Mutating a nanobody against a nuclear transport factor 2 family protein

The target was a nuclear transport factor 2 family protein from Streptosporangiales.

Target sequence: MGVEQGTPEAVFHELMDLLWRGDTAGWAGLVAEDAVMEFPFAPPGAVRRLDGREAVLAYMAGVPELFEFGAKPETVVHQTTDPGRAVIEMGLSARVRATGAPYEQRYVVVLEVAQGRVTSYRDYWDPLVAQAAGVGA

Starting nanobody, numbered sequentially rather than by an antibody scheme: QVQLQESGGGLVQAGGSLRLSCAASGSTSSILNMGWYRQAPGKLRELVAAIARNGATIYADSVKGRFTISRDNAKNTVYLQMNSLKAEDTAVYYCNAYAARNPYLGEYWGQGTQVTVSS

Predicted complex (target, then binder):
Amino acid sequence: MGVEQGTPEAVFHELMDLLWRGDTAGWAGLVAEDAVMEFPFAPPGAVRRLDGREAVLAYMAGVPELFEFGAKPETVVHQTTDPGRAVIEMGLSARVRATGAPYEQRYVVVLEVAQGRVTSYRDYWDPLVAQAAGVGA
Amino acid sequence: QVQLQESGGGLVQAGGSLRLSCAASGSTSSILNMGWYRQAPGKLRELVAAIARNGATIYADSVKGRFTISRDNAKNTVYLQMNSLKAEDTAVYYCNAYAARNPYLGEYWGQGTQVTVSS
């Protein structure tokens, strides 16, 4: 099934393609100049909010250094009545590069898109799973 | 744990130059990138420049061509050379680092250093 250009679903799929091939500059290029990225469940000391495309780029440049990604996940997209907003569920299978430990995380993303670019990316992940993976192998 | 200490702020005339330094200590091998943000009164904190472990740099459009970020890996220190300073560059400048706290990125900030550009 084809995905219409510029929708939250289309933008999210492109973001995942970019991330899985290691193109974090391309990833940030789909983010609006004044976008906000948030991590509401991130534990103390972790990044919780990024204001603007350049901050997002600085953050995303570090992500491939944390993980060796497994297979690209299947996603479930819940389109809201607002055509620019969707809620995405996905799972991640990866290894933590520093320790080799497996990392099996689930995400819920509240995504807002305007004119084909991300304006808001609210990224919910389970801090208890993250904590357990940080204790290591 | 990473600790960041800024230096080099102060008062300078428009058109002048300053060099900011930020020394990192603690778990410095975990640092993935370092950079500078600034915050003027009543404004949001904004990225000025960042430099990744591999030397790649990012600049805000407002400073491109005037500011240069560089790093000395042996000293775990980053520098911001600020040339052709303008009144709108007046702000508190904060050193920032993103460091691996596997499996997520940790965020570390210095206490800030004031830069004031007079006309």
């Amino acid at each position: 099934m084809g995905v219409e250009q510029g929708t939250p679903e289309a933008v999210f799929h492109e973001l995942m393609d970019l991330l899985w091939r290691g193109d974090t500059a391309g990833w940030a290029g789909l983010v609006a100049e004044d976008a906000v990225m948030e991590f509401p469940f991130a534990p103390p000391g972790a990044v919780r909010r990024l204001d603007g495309r350049e901050a997002v780029l600085a953050y995303m440049a570090g992500v491939p250094e944390l993980f060796e990604f497994g297979a690209k996940p299947e996603t479930v997209v819940h389109q809201t009545t607002d055509p620019g907003r969707a809620v995405i569920e996905m799972g991640l299978s990866a290894r933590v590069r520093a320790t080799g430990a497996p990392y099996e995380q689930r995400y819920v993303v509240v995504l807002e898109v305007a004119q084909g670019r991300v304006t808001s990316y609210r990224d919910y992940w389970d801090p208890l799973v993250a904590q357990a993976a940080g204790v290591g192998a | 744990q990473v600790q960041l200490q800024e230096s080099g702020g102060g008062l300078v005339q428009a058109g002048g130059s300053l060099r900011l330094s930020c020394a990192a200590s603690g778990s410095t091998s975990s640092i993935l990138n370092m950079g500078w943000y600034r915050q003027a009164p009543g404004k949001l904190r904004e990225l000025v420049a960042a430099i990744a472990r591999n030397g790649a740099t990012i600049y805000a459009d407002s400073v491109k061509g005037r500011f240069t970020i560089s790093r000395d890996n042996a000293k775990n220190t980053v520098y911001l050379q600020m040339n052709s300073l303008k009144a709108e560059d007046t702000a508190v400048y904060y050193c920032n680092a993103y460091a691996a706290r596997n499996p997520y990125l940790g965020e570390y900030w210095g206490q800030g250093t004031q830069v004031t550009v007079s006309s």

All structures and binding effects described here were predicted by computer, not measured in a laboratory.

Round 1. N102R+P103W changed the binder's CDR3 loop, where N102 lay against target V96 and P103 against target F67, Y103, A130 and A133. The predicted verdict was an equivalent binder, and the starting design was kept. R102 only grazed the target, and W103 retained just target Y103 and A130. The larger side chains apparently found room but added no useful packing.

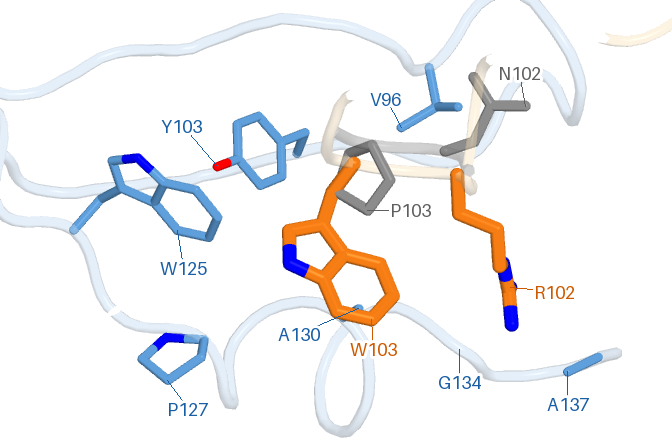
N102R+P103W near target V96, Y103 and A130, with old side chains gray, new ones orange and target residues blue. Each close-up shows one of several predicted models, with close polar atoms joined by dashes; the text goes by what most predictions agree on, which may be fewer bonds.

Round 2. R53I+Y98K+R101T removed a CDR2 salt bridge from binder R53 to target E65. In CDR3, Y98 had rested on target V47, A58 and Y59, while R101 had brushed target P44 and G45. The variant was predicted to bind far worse and was dropped. It could not be placed reliably on the target. Putting a charged lysine against a largely nonpolar patch was one plausible cause, though no mutation was tested alone.

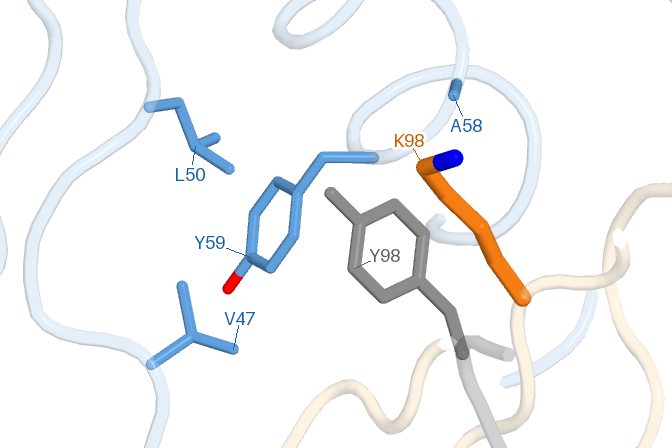
Y98K with target V47, L50, A58 and Y59.

Round 3. N33D+I58S+Y104H touched all three loops. In CDR1, N33 hydrogen-bonded to the backbone of target A58. In CDR2, I58 lay against target E54, L57 and A58, and in CDR3, Y104 met target P43, A46 and W125. The expectation was much weaker binding, so the starting design stayed. No dependable bound structure emerged. Stripping nonpolar surface from two patches while adding a charge near a backbone carbonyl may have been too much.

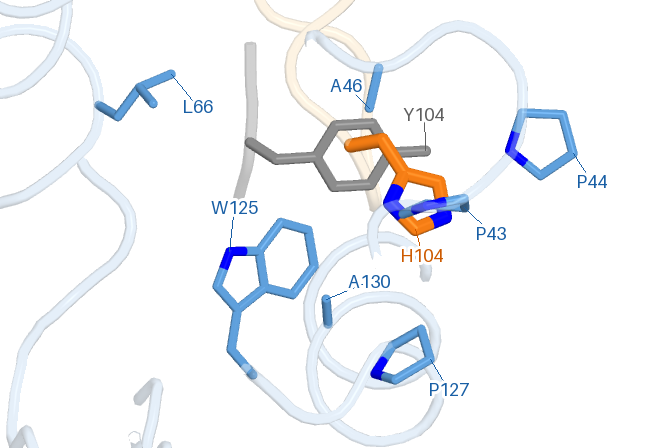
Y104H, laid onto the earlier design's pose, with target P43, A46 and W125.

Round 4. A56E+P103A combined a CDR2 position that had no steady target contact with the proline beside target F67, Y103, A130 and A133. Predicted binding went up, and this became the best design so far. E56 still made no steady contact. A103 kept all those neighbors except A133 and formed a backbone hydrogen bond with target A130, while binder N102 left target V96 to bond with the backbone of Q131. Alanine has the backbone NH that proline lacks, which offered a likely explanation, although E56 could not be excluded.

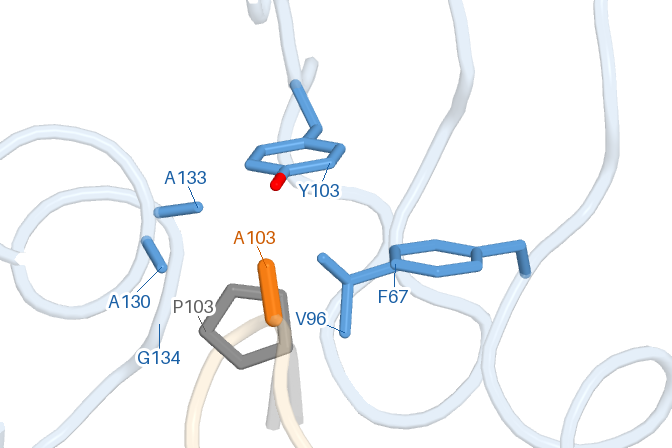
P103A with target F67, Y103, A130 and A133.

Round 5. Y98L+N102Y+G106A fell within CDR3. Y98 lay on target V47, A58 and Y59, N102 met target Q131 and G134, and G106 skimmed target G45 and A46. The computed verdict was an improved binder, and all three mutations were carried forward. L98 held only target Y59, Y102 covered Q131 and G134 without the former hydrogen bond, and A106 made only light contact. The contacts did not clearly explain the gain. The ring may have covered the target helix better, or alanine may have stiffened the loop.

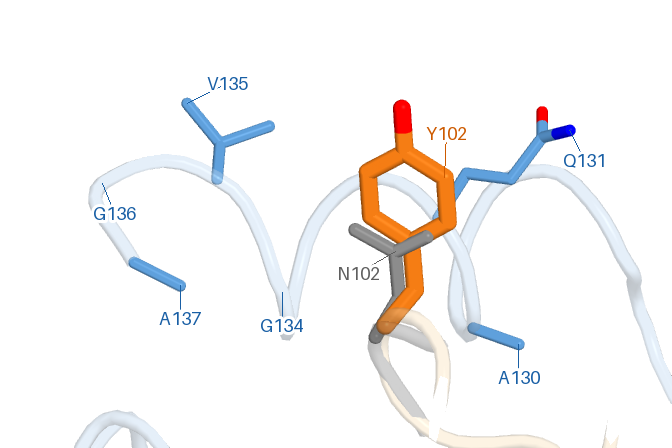
N102Y with target Q131, G134 and V135.

Round 6. N33L+A50P+I58K replaced the asparagine bonded to target A58, a CDR2 alanine that grazed the same residue, and the isoleucine on target E54, L57 and A58. The variant was predicted to bind the target far worse and was discarded. L33 touched target A58, but P50 had no steady contact. K58 gained a salt bridge to target E54 while losing L57 and A58. The charge pair perhaps failed to repay the lost packing, and proline may have distorted the binder's strand.

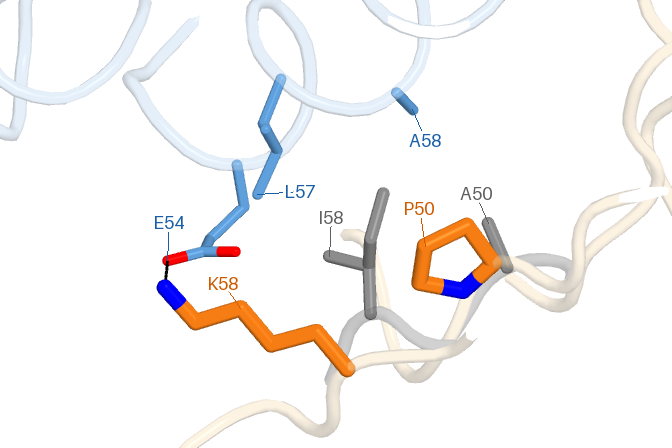
A50P+I58K with target E54, L57 and A58.

Round 7. R53S+I58L altered CDR2, where binder R53 no longer had a steady partner and I58 lay on target E54, L57 and A58. Binding was expected to be about unchanged, and the round 5 design remained the best design so far. S53 made no steady contact, and L58 kept all three neighbors, suggesting that a similar aliphatic side chain could serve. Binder A103 lost its bond to target A130 as binder Y102 moved toward target A98, T99 and A133, with no evident net cost.

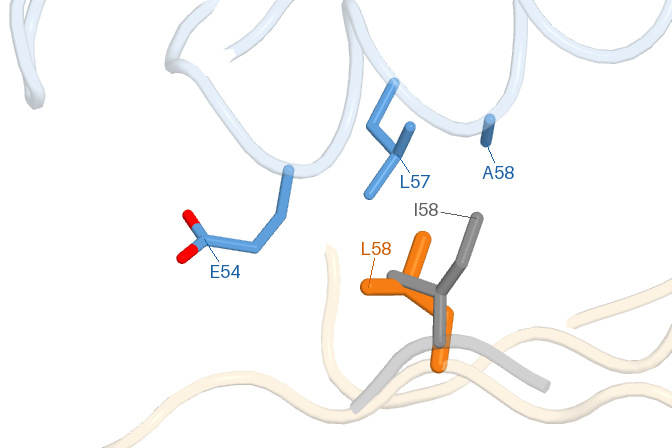
I58L with target E54, L57 and A58.

Round 8. N33E+L105W+A106V changed the binder's partner for target A58 and two CDR3 residues. L105 made a backbone hydrogen bond with target V47 and nestled against target Y59 and L66, while A106 brushed target G45, A46 and V47. Predicted binding fell sharply, and the variant was set aside. Its position on the target was too uncertain to read contacts from. Extra bulk may have crowded the backbone pairing, or glutamate may have been unwelcome beside the target helix.

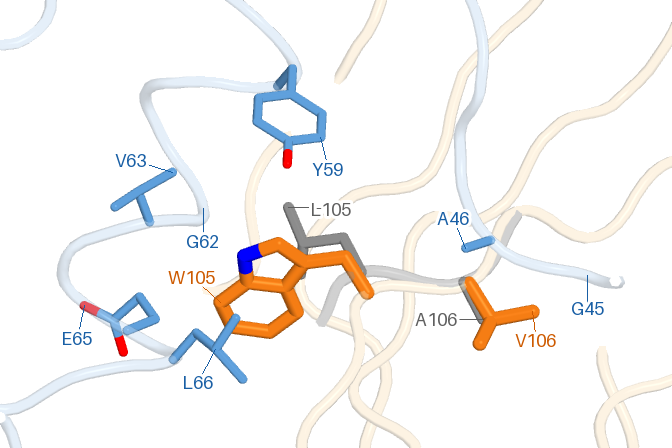
L105W+A106V, laid onto the earlier design's pose, with target G45, A46, Y59 and L66.

Round 9. N33K+Y102N+Y104I replaced the asparagine bonded to target A58, the tyrosine on target Q131 and G134, and the tyrosine on target P43, A46 and W125. The predicted verdict was a severely impaired binder, which was not kept. K33 touched target A58 without the hydrogen bond, N102 regained its bond to target Q131, and I104 kept the old neighbors while adding A130 and Q131. These contacts hardly explained so large a loss. A charge at position 33 or the removal of the rings may have mattered.

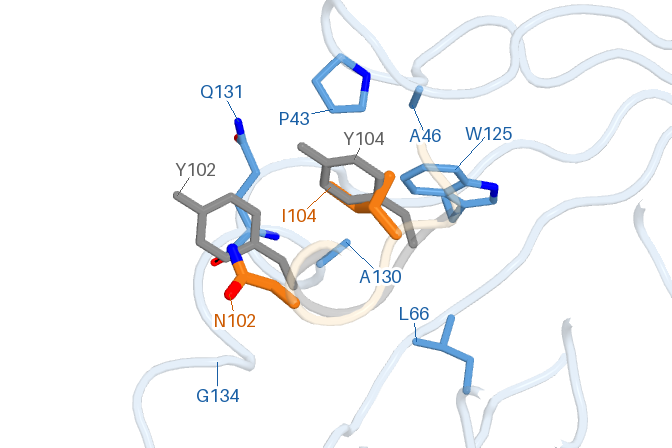
Y102N+Y104I with target P43, A46, W125, Q131 and G134.

Round 10. A103Y+L105V+A106H reshaped CDR3. A103 sat against target F67, Y103 and A130, L105 against target Y59 and L66, and A106 lightly against target G45, A46 and V47. The variant was predicted to bind much worse and was dropped. The new tyrosine lost target F67 and the bond to A130, V105 no longer reached target L66, and H106 pressed on target G45. The whole binder shifted, with CDR1 changing partners, which suggested that the altered loop no longer fitted its original seat.

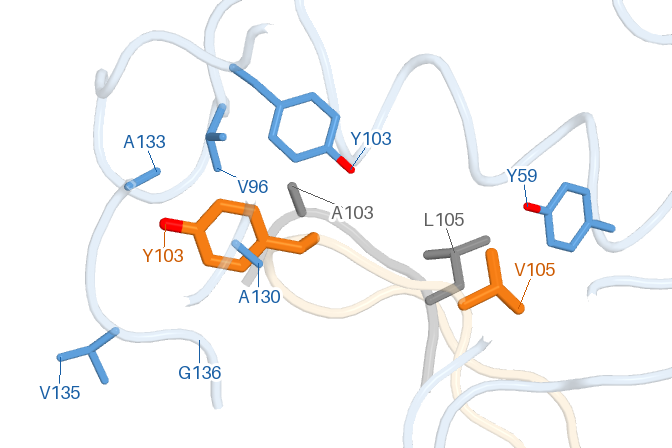
A103Y+L105V with target Y59, V96, Y103 and A130.

Round 11. L98F+Y102E+Y104D changed the CDR3 residues lying, respectively, on target Y59, on Q131 and G134, and on P43, A46 and W125. The expectation was far weaker binding, so the round 5 design stood. F98 added target V47 and A58, but E102 moved toward target V96, T99 and A133, and D104 lost target P43. Two carboxylates now faced mostly nonpolar surfaces without salt bridges, probably paying a cost for shedding water.

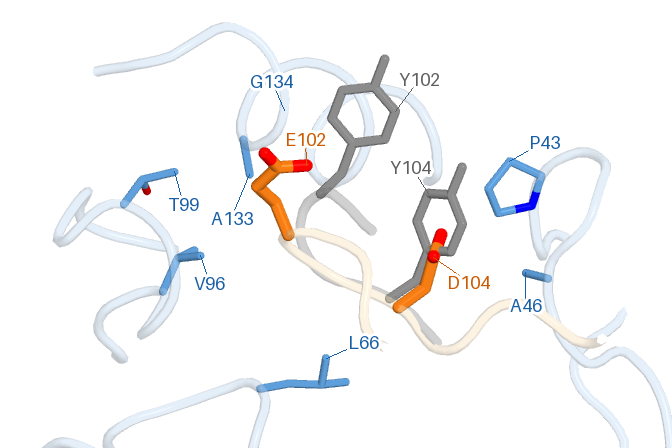
Y102E+Y104D with target P43, A46, V96, A133 and G134.

Round 12. I58T+A100G+A103S altered the isoleucine on target E54, L57 and A58, a CDR3 alanine grazing target L66, and the alanine bonded to target A130. Predicted binding went down, and the mutations were not retained. T58 lost target A58, G100 still grazed L66, and S103 kept its neighbors and a hydrogen bond to the A130 backbone. Reduced nonpolar packing and a floppier loop were both possible causes.

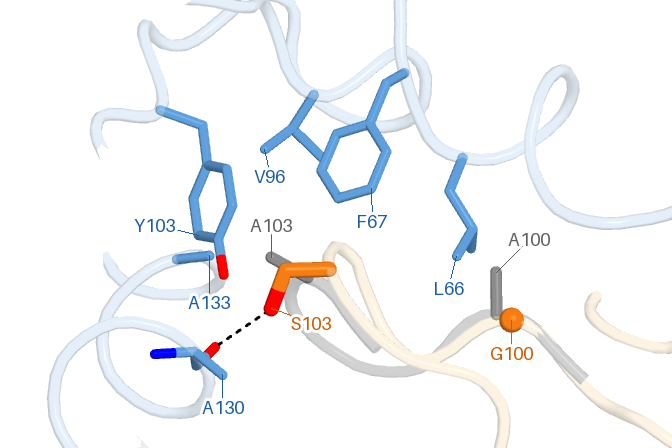
A100G+A103S with target L66, F67, Y103 and A130.

Round 13. T57L+I58V changed a CDR2 threonine with no steady contact and its neighbor on target E54, L57 and A58. The computed verdict was an equivalent binder, leaving the best design so far unchanged. Binder L57 made no steady contact, while V58 held all three partners. Valine resembles threonine in shape, so the contrast with round 12 hinted that nonpolar character mattered here.

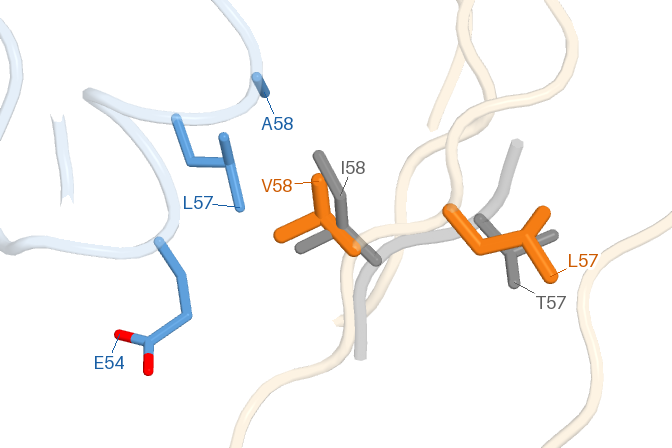
T57L+I58V with target E54, L57 and A58.

Round 14. Y59H+A103H+E107F replaced binder Y59, which brushed target E54 from CDR2, and A103, beside target F67, Y103 and A130. It also replaced E107 in CDR3, which lay on target V47 and made a backbone hydrogen bond with G45. The variant was predicted to bind far worse and was discarded. H59 and H103 kept much the same neighbors, while F107 gained target L50 but lost the G45 bond. Loosened backbone pairing or a polar ring in the nonpolar site at position 103 could have been responsible.

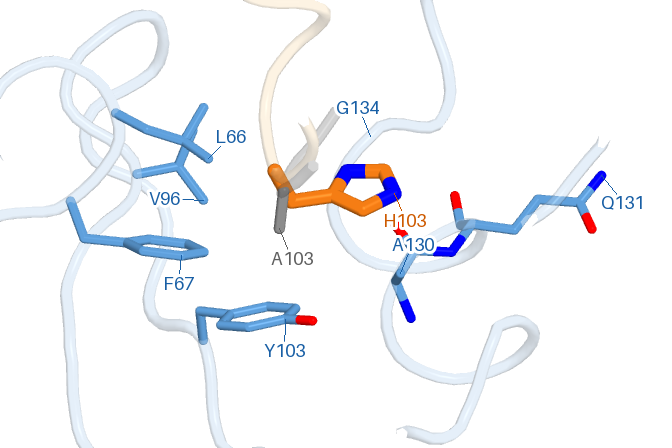
A103H with target F67, Y103 and A130.

Round 15. L32F+I58A+L105F altered CDR1 residue L32, on target G62 and E65, along with I58, on target E54, L57 and A58, and L105, on target Y59 and L66. Binding was expected to weaken, and the round 5 design was kept. F32 lost target E65, and A58 of the binder merely grazed target E54. F105 kept its backbone bond and added target G62 and V63. The packing lost in the other two loops probably outweighed anything this ring supplied.

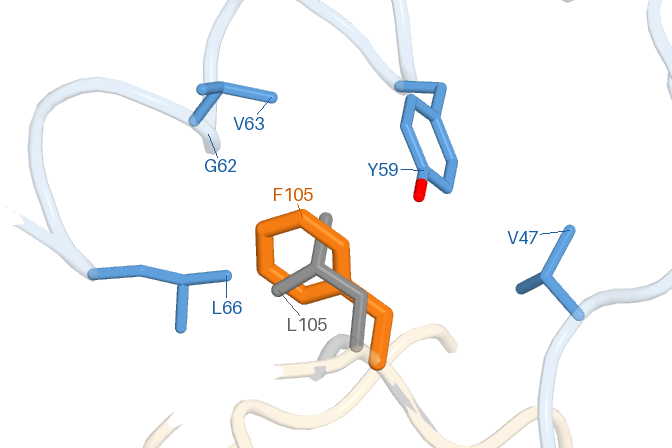
L105F with target V47, Y59, G62, V63 and L66.

Round 16. N33V+N54S+R101K changed the asparagine bonded to the backbone of target A58 and two residues without steady contacts, in CDR2 and CDR3. Predicted binding went up, and all three mutations were adopted. V33 lay against target A58, S54 brushed target E65, and K101 remained without a steady partner. Binder L32 gained target L66, while in the framework Y37 met target A55 and D61 formed a salt bridge with target R53. A compact nonpolar residue may have let the binder settle closer to the helix, though its effect was not isolated.

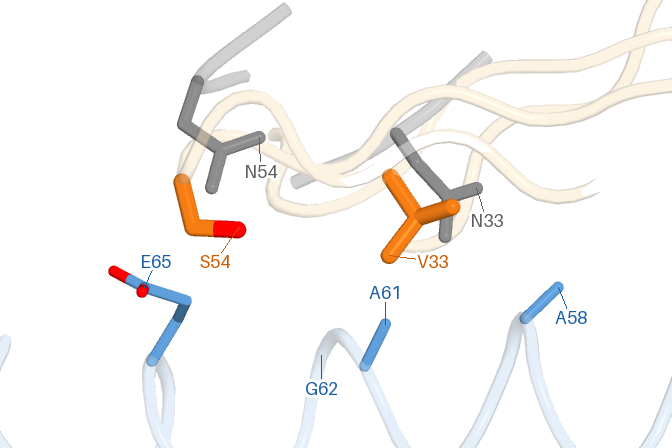
N33V+N54S with target A58, A61, G62 and E65.

The round 16 design was the best overall, with a confidently modelled interface and far better predicted binding than the start. It carried N33V+N54S+A56E+Y98L+R101K+N102Y+P103A+G106A.

Final sequence: QVQLQESGGGLVQAGGSLRLSCAASGSTSSILVMGWYRQAPGKLRELVAAIARSGETIYADSVKGRFTISRDNAKNTVYLQMNSLKAEDTAVYYCNALAAKYAYLAEYWGQGTQVTVSS

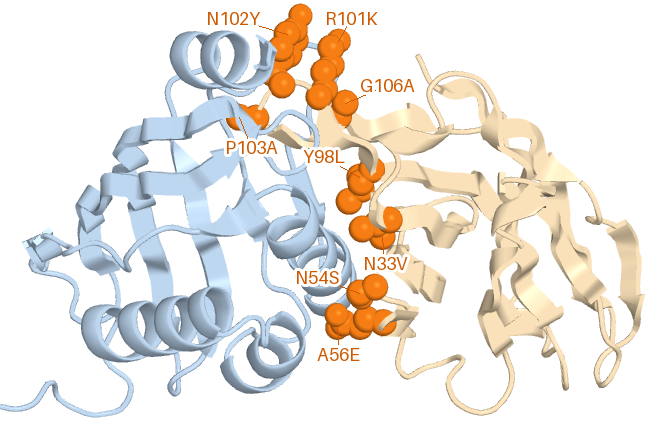
The final complex, with the target pale blue, the binder pale orange and side chains that differ from the start as orange spheres.

For this target, the predictions favored largely nonpolar packing, with CDR3 held by backbone hydrogen bonds from binder 103, 105 and 107 to target A130, V47 and G45. In that loop they favored alanine at 103 beside target F67 and Y103, tyrosine at 102 near target G134, tyrosine at 104 against target P43 and W125, and leucines at 98 and 105 against target Y59. Along the target helix from E54 to L66, they favored leucine at binder 32, valine at 33, and isoleucine, leucine or valine at 58. Binder 53 and 57, without steady contacts in the later designs, tolerated change.

The predictions disfavored variants with a charge at binder 33, a polar or very small residue at 58, lysine at 98, a replacement for Y104 or L105, or added bulk at 106. Because every round combined mutations, these preferences remained inferences about individual positions.